# A helical minibinder against a dinitrogenase iron-molybdenum cofactor biosynthesis protein

A surface that mixes charged and nonpolar groups poses a double problem: a partner must cover the hydrocarbon without stranding charges away from water. Here a 92-residue minibinder addresses such a site on the dinitrogenase iron-molybdenum cofactor biosynthesis protein of a Spirochaetota bacterium, possibly one domain of it.

Target sequence: MNQQRNGLILAIATDDEKHFIKRHFGDARSYLIYQIDESGWKFLKKVKNNSEEEKMHADPVKARSISEILKEEGVQVLASKVFGPNIKRMIKKFACILVHEETIELGLDNLKLNYSVILERWKQGSERKPLKV

Starting binder: HLSRERKRELERLLDRQDDLFDRYYDRLYRVAKRDPEFRRLFEELKRIRDEIYHIFYIDDDMDAEEYYRELRRLFRRYFRLFRRLYEEAKRR

Structure prediction before any mutation:
């Protein structure tokens, strides 16, 4: 019936659901997941960050990293102002897009405008480099 | 642009940085929580690490010679500071 799965699935790191965080992507309180293409975006869901358990030494088997959670949600693209050292591992799983906008709405506008370049970067696979838009 | 030898060298340095940081993070963090002077240096270590990752993976404004020189300079600063912090944390 609905054929709206042709776009990309994108995650944005945020503490307040309105702004990109200014800290490393993995440090946000939550992640907003969107479907995006050249014509627009659609909010899909919010995922809470439980990565503090991943940093603990007690029982790391119980905790899943935010990267694994986002991958299981079908995320293909990460958009953030900052990625930090985790960029090394994230580029193997995701297209990592560096944005300069303060608000998510303005960032999504710019990501939409750059959809074709982002799609091509995603298609490059695990050897892809981050992209600035 | 970057020679194969230099690329391998930088990759080895990055791996060493990551191994040391991951192995000792909790010990360094615990001391930094209690000691403001140590914390200042630990935050500097993290800033250097962030800059290394930015240049290594993101920055596209440098030619190969600049890229190599800057990363070598930052790795030397990182390892010197890491050694200082590690030795100080051991005494505690």
């Amino acid at each position: 019936m609905n054929q709206q799965r042709n776009g990309l699935i994108l995650a944005i790191a945020t503490d307040d659901e309105k702004h990109f965080i200014k800290r490393h992507f993995g440090d946000a309180r939550s992640y907003l997941i969107y479907q995006i293409d050249e014509s627009g975006w659609k909010f899909l869901k919010k995922v809470k960050n439980n990565s503090e358990e991943e940093k603990m030494h007690a029982d790391p088997v119980k905790a899943r990293s935010i990267s694994e959670i986002l991958k299981e949600e079908g995320v293909q693209v990460l958009a953030s102002k900052v990625f930090g050292p985790n960029i090394k591992r994230m580029i193997k799983k995701f297209a990592c897009i560096l944005v300069h906008e303060e608000t998510i709405e303005l960032g999504l506008d710019n990501l939409k405008l750059n959809y074709s370049v982002i799609l091509e970067r995603w298609k490059q696979g695990s050897e892809r480099k981050p992209l600035k838009v | 642009h970057l020679s194969r030898e230099r690329k391998r060298e930088l990759e080895r340095l990055l791996d060493r940085q990551d191994d040391l940081f991951d192995r000792y993070y909790d010990r360094l963090y615990r001391v930094a929580k209690r000691d403001p002077e140590f914390r200042r240096l630990f935050e500097e270590l993290k800033r250097i690490r962030d800059e290394i990752y930015h240049i290594f993976y993101i920055d596209d404004d440098m030619d190969a010679e600049e890229y190599y020189r800057e990363l070598r300079r930052l790795f030397r600063r990182y390892f010197r500071l890491f050694r200082r912090l590690y030795e100080e944390a051991k005494r505690r």

All structures and outcomes come from computational prediction, not measurement. Each variant is built on, and compared with, the reference, the best design so far. Substitutions are always in the binder. The first reference is the starting binder, which has no reliably modelled binding mode.

## Leu14Phe and Arg49Lys

Modelling Leu14Phe in helix 1 with Arg49Lys in helix 2 suggests poorer binding. One enlarges a nonpolar group and the other preserves a positive charge. Neither design docks convincingly, so contacts cannot explain the difference.

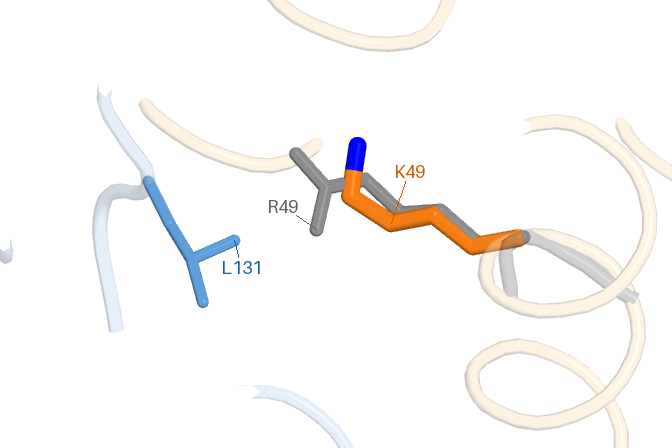
Arg49Lys near target Leu131, with the old side chain gray, the new one orange and the target blue. Only one of the repeated predictions is pictured each time, with dashes for its possible hydrogen bonds; the text goes by what most predictions agree on, which may be fewer bonds.

## Leu14Phe, Arg49Lys, Tyr53Ile and Ile58Leu

This set seems, in the prediction, to hurt binding. The added helix 2 substitutions remove an aromatic ring and move a methyl branch, and the binder's placement remains uncertain.

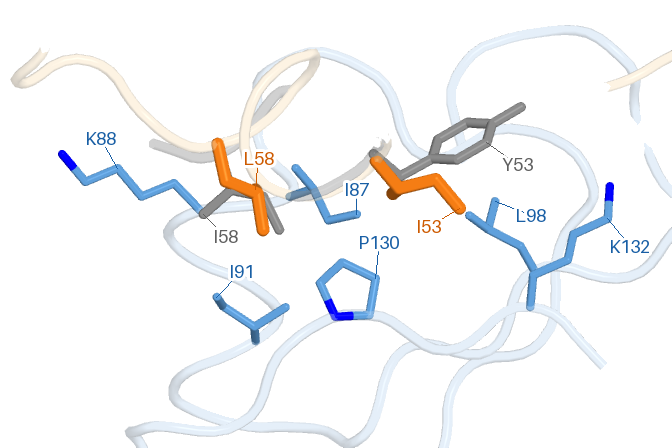
Tyr53Ile and Ile58Leu with target Ile87, Lys88, Ile91 and Leu98.

## Asp22Met, Tyr53His, Tyr57Leu and Lys90Arg

With these substitutions, spread over all three helices, predicted binding goes down. Again there is no dependable complex to interpret, and the starting binder remains the reference.

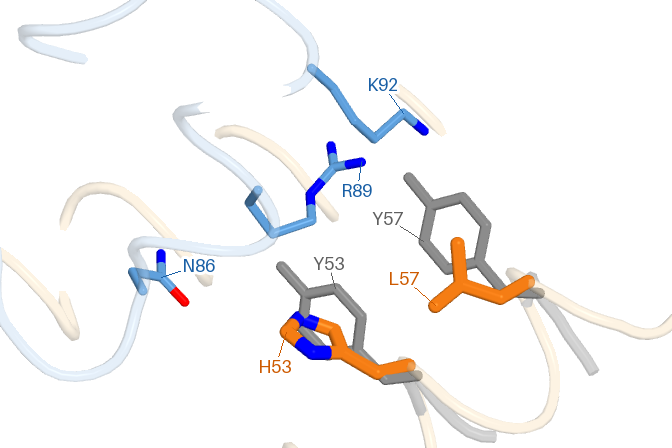
Tyr53His and Tyr57Leu with target Asn86, Arg89 and Lys92.

## Phe21Trp, Asp22Met, Asp59Ala and Arg80Glu

The calculation suggests better binding for this combination, which becomes the reference. A defined complex emerges. In helix 1, Trp21 rests against target Ala58 and hydrogen-bonds to its backbone, while Met22 lies against target Pro60. Binder Ala59, in a loop, and Glu80, in helix 3, make no persistent contact.

Tryptophan offers a ring NH that phenylalanine lacks, and methionine suits proline's hydrocarbon ring. These plausibly anchor the helix, although the credit belongs to the set.

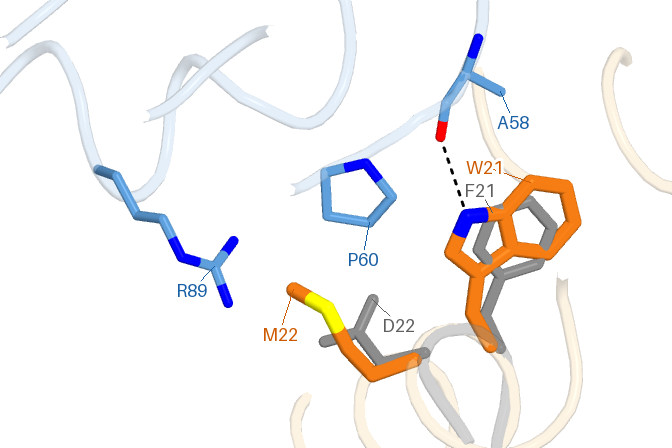
Phe21Trp and Asp22Met with target Ala58, Pro60 and Arg89.

## Met22Glu, Tyr29Arg, Arg49Leu and Asp60Asn

These substitutions seem to hurt modelled binding badly, and the defined complex disappears. In the reference, binder Met22, Tyr29 and Arg49 lie against target Pro60, Lys55 and Pro85, respectively, and binder Asp60 forms a salt bridge with target Lys132. Charging two packing groups or neutralizing that acid could each be costly.

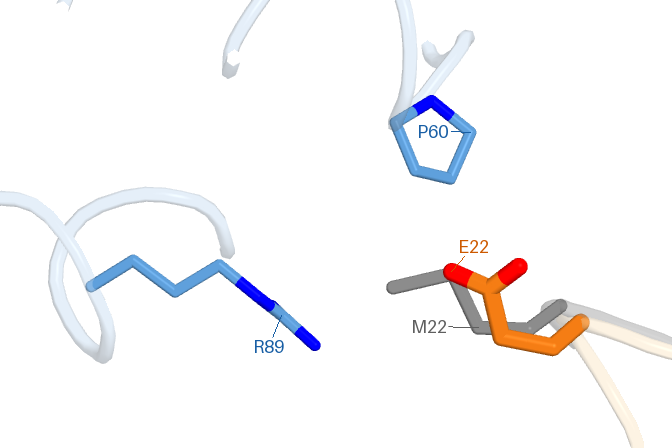
Met22Glu with target Pro60 and Arg89.

## Glu44Arg and Glu65Met

With this pair, predicted binding stays about level, and the reference stands. Neither position, in helices 2 and 3 respectively, engages the target before or after, which may explain the tolerance.

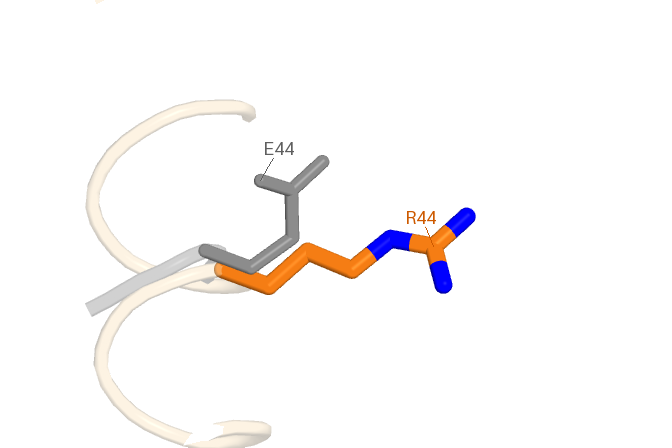
Glu44Arg, with no target residue close enough to draw.

## Gln17Glu and Glu65Met

Modelling this pair suggests much better binding, and it becomes the reference. Neither position holds a steady target contact in either design, so contacts do not explain the gain. Since Glu65Met also appears in the preceding neutral variant, Gln17Glu in helix 1 is the likelier contributor, perhaps through longer-range attraction to the target's basic residues.

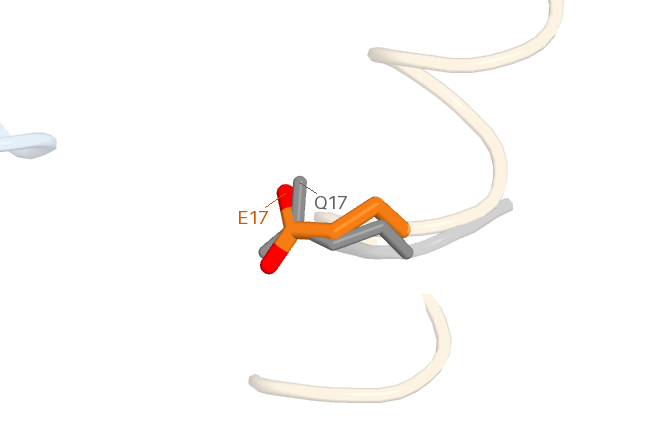
Gln17Glu, with no target residue close enough to draw.

## Tyr53Val and Tyr57Trp

This pair is predicted to hurt binding severely, leaving no reliable docking. In the reference, binder Tyr53 covers target Pro85 and Lys88, while Tyr57 meets target Ile87, Lys88 and Ile91. Valine has less reach and tryptophan needs more room, so either may spoil the fit.

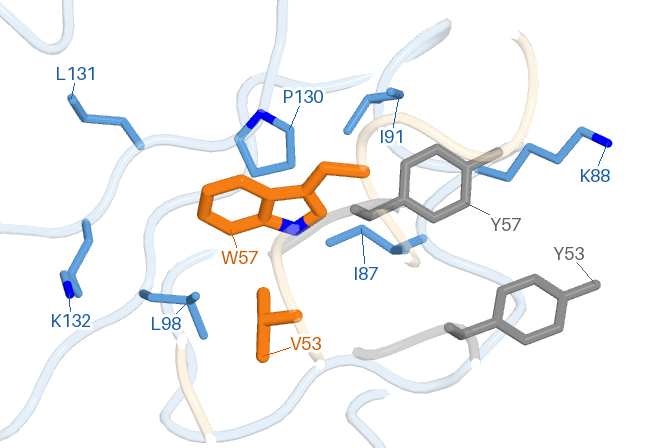
Tyr53Val and Tyr57Trp with target Ile87, Lys88, Ile91 and their neighbors.

## Asp15Leu and Tyr57Leu

With these substitutions, computed binding falls sharply and the placement becomes uncertain. Both original residues engage target Lys88, Asp15 through a salt bridge and Tyr57 through packing. Lysine offers a charged tip and a hydrocarbon stem, and leucine probably replaces neither partner well.

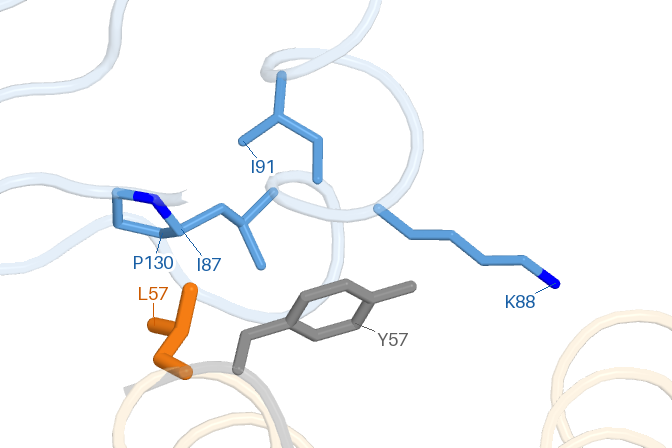
Tyr57Leu with target Ile87, Lys88, Ile91 and Pro130.

## Asp63Thr and Met65Glu

The model suggests essentially unchanged binding, so neither substitution is kept. Loop position 63 and position 65 lack lasting target contacts throughout. Restoring Glu65 without evident cost supports the inference that Glu17 drives the earlier gain.

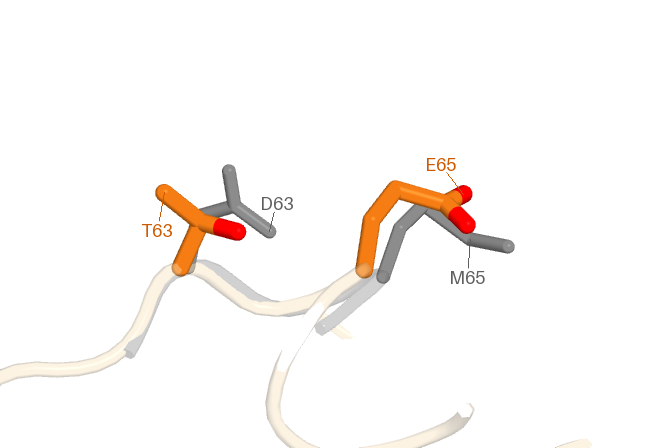
Asp63Thr and Met65Glu, with no target residue close enough to draw.

## Asp26Asn and Tyr53Phe

This pair seems to hurt predicted binding. Binder Asp26 only grazes target His57, and Asn26 has no steady contact. Phe53 still covers target Pro85 and Lys88. Binder Met22 gains contact with target Arg89, but binder Arg49 also approaches that like charge. The repulsion, the lost acid or the missing hydroxyl might account for the decline.

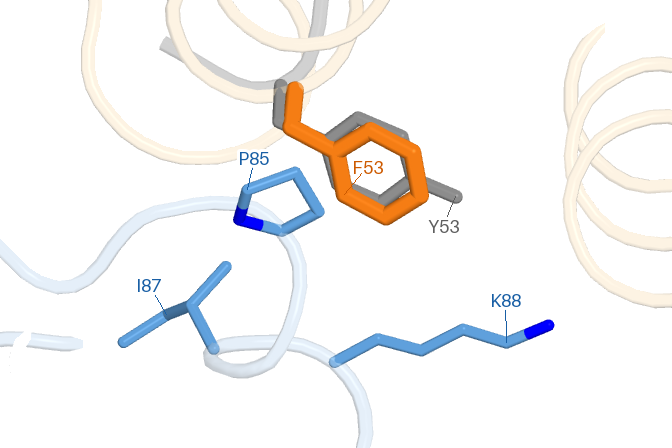
Tyr53Phe with target Pro85, Ile87 and Lys88.

## Leu14Met and Asp18Asn

With these helix 1 substitutions, predicted binding drops steeply, and no clear complex remains. In the reference, Leu14 leans on target Lys88, and Asp18 bridges both Lys88 and Arg89. Asparagine keeps the shape but loses the charge, a plausible cause, though Met14 may contribute.

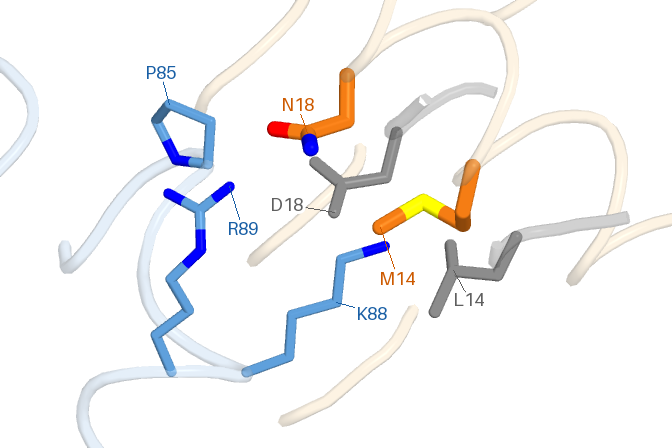
Leu14Met and Asp18Asn with target Pro85, Lys88 and Arg89.

## Leu14Met and Tyr53Glu

Modelling suggests far poorer binding, again without a settled placement. Both original side chains pack against target Lys88. Glutamate might seem a natural partner for lysine, but it cannot reproduce a ring's coverage of the lysine stem and target Pro85. Leu14Met, shared with the preceding variant, also remains suspect.

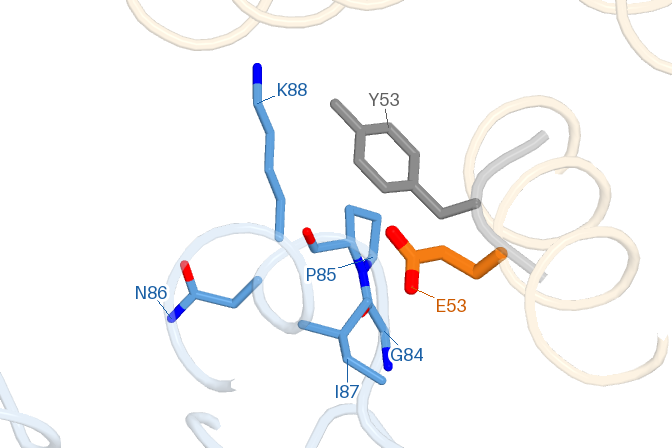
Tyr53Glu with target Pro85, Lys88 and their neighbors.

## Leu14Asp and Asp50Phe

This pair appears very damaging to computed binding. Asp14 trades packing on target Lys88 for a salt bridge, and binder Glu17 gains one too. However, binder Asp15 and Asp18 lose their bridges to that lysine, and Tyr53 loses its contact with it. The new pairings apparently just displace existing ones.

In helix 2, Phe50 touches target His24, Val82 and Pro85 but gives up the hydrogen bond from Asp50 to His24.

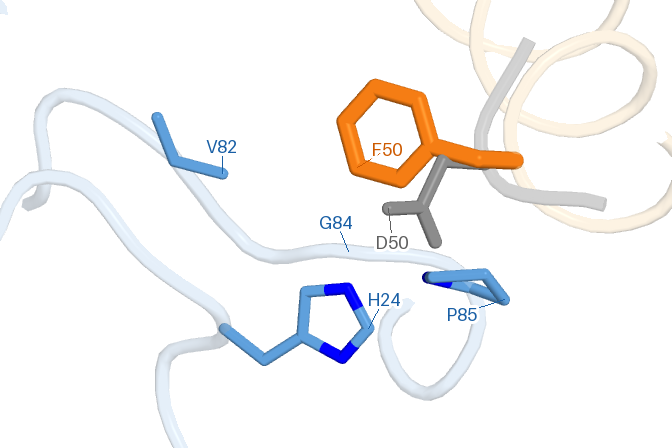
Asp50Phe with target His24, Val82, Gly84 and Pro85.

## Asp18Glu and Arg49Ile

With these substitutions, expected binding goes down greatly and the docking is unresolved. Glu18 keeps its charge, but an extra methylene may misplace it relative to target Lys88 and Arg89. Short, branched Ile49 may not reach target Pro85 as arginine does.

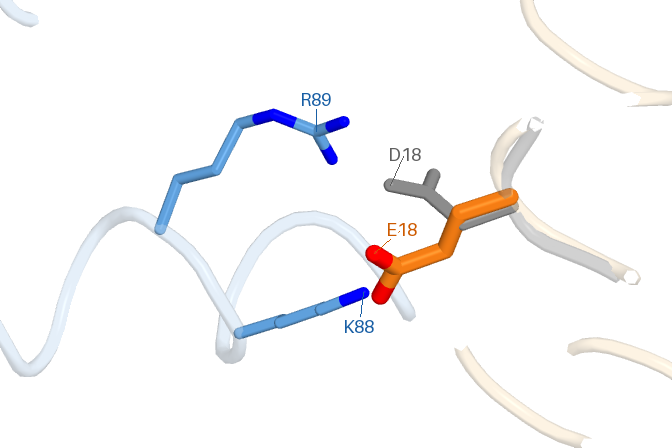
Asp18Glu with target Lys88 and Arg89.

## Tyr25Phe and Tyr78Trp

The calculation suggests better binding, and this variant becomes the reference. In helix 1, Tyr25 has no steady target contact, whereas Phe25 settles against target Met56, Asp59 and Pro60. Binder Tyr29 gains contact with Met56, although binder Arg49 comes near the like charge of target Arg89.

Removing the hydroxyl may let the ring nestle in without dehydrating a polar group. Position 78, in helix 3, stays out of contact, but an indirect contribution is possible.

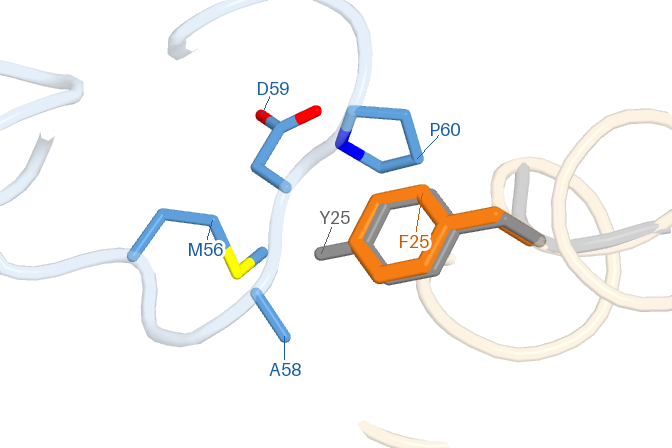
Tyr25Phe with target Met56, Ala58, Asp59 and Pro60.

## Arg49Lys and Asp50Phe

This pair seems to hurt predicted binding greatly. Lys49 retains contact with target Pro85 and escapes the close approach to Arg89. Phe50 touches target His24, Val82 and Gly84 but again forfeits the hydrogen bond, and binder Phe25 and Tyr29 lose target Met56. Both variants carrying Phe50 suggest that added bulk compensates poorly for a specific polar interaction.

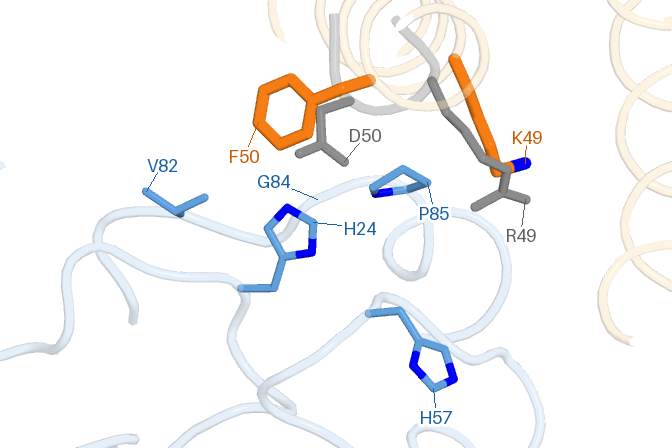
Arg49Lys and Asp50Phe with target His24, Val82, Gly84 and Pro85.

## Tyr57Asp and Asp60Arg

With these substitutions, modelled binding falls sharply and the binder sits differently. Asp57 abandons the packing against target Ile87, Lys88 and Ile91, and Arg60 loses the salt bridge to target Lys132. An acid facing hydrocarbon and a base facing lysine are both likely mismatches.

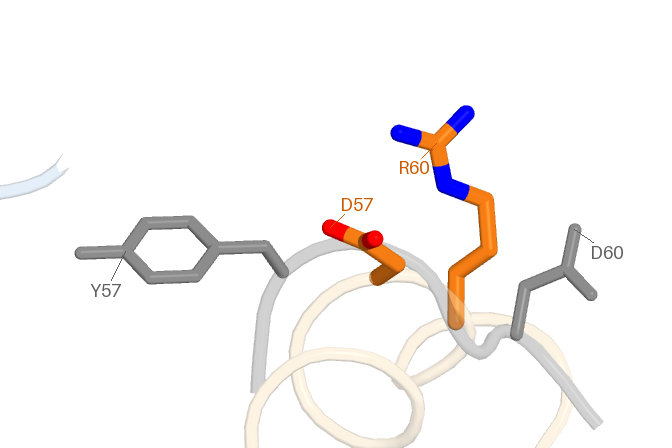
Tyr57Asp and Asp60Arg, with no target residue close enough to draw.

## The resulting binder

The best design is the Tyr25Phe and Tyr78Trp variant, which also carries Gln17Glu, Phe21Trp, Asp22Met, Asp59Ala, Glu65Met and Arg80Glu. It is predicted to bind far better than the start, through a confidently modelled interface.

Final sequence: HLSRERKRELERLLDREDDLWMRYFDRLYRVAKRDPEFRRLFEELKRIRDEIYHIFYIADDMDAMEYYRELRRLFRRWFELFRRLYEEAKRR

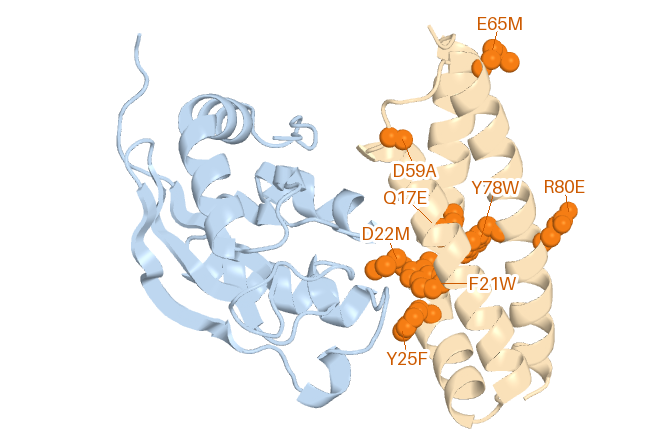
The whole final complex, with the target pale blue, the binder pale orange and side chains differing from the start as orange spheres.

## What the target asks of a binder

The predictions favor serving both parts of target Lys88: binder Asp15 and Asp18 pair with its charge, while Leu14, Tyr53 and Tyr57 pack around it. Asp18 also pairs with target Arg89, and an acid at binder position 17 appears helpful. Binder Asp60 meets target Lys132, and Asp50 hydrogen-bonds to target His24.

The target stretch from Met56 to Pro60 favors large, mostly nonpolar groups: binder Trp21, with its backbone hydrogen bond, Met22, Phe25 and Tyr29. In helix 2, Arg49 and Tyr53 cover target Pro85, Tyr57 covers Ile87 and Ile91, and Ile58 meets Leu98.

Because substitutions come in groups, individual preferences remain inferences. The predictions disfavor neutralizing or reversing the contacting acids, lengthening Asp18, charging the nonpolar packing positions, replacing Tyr53 or Tyr57, and putting a bulky ring at position 50.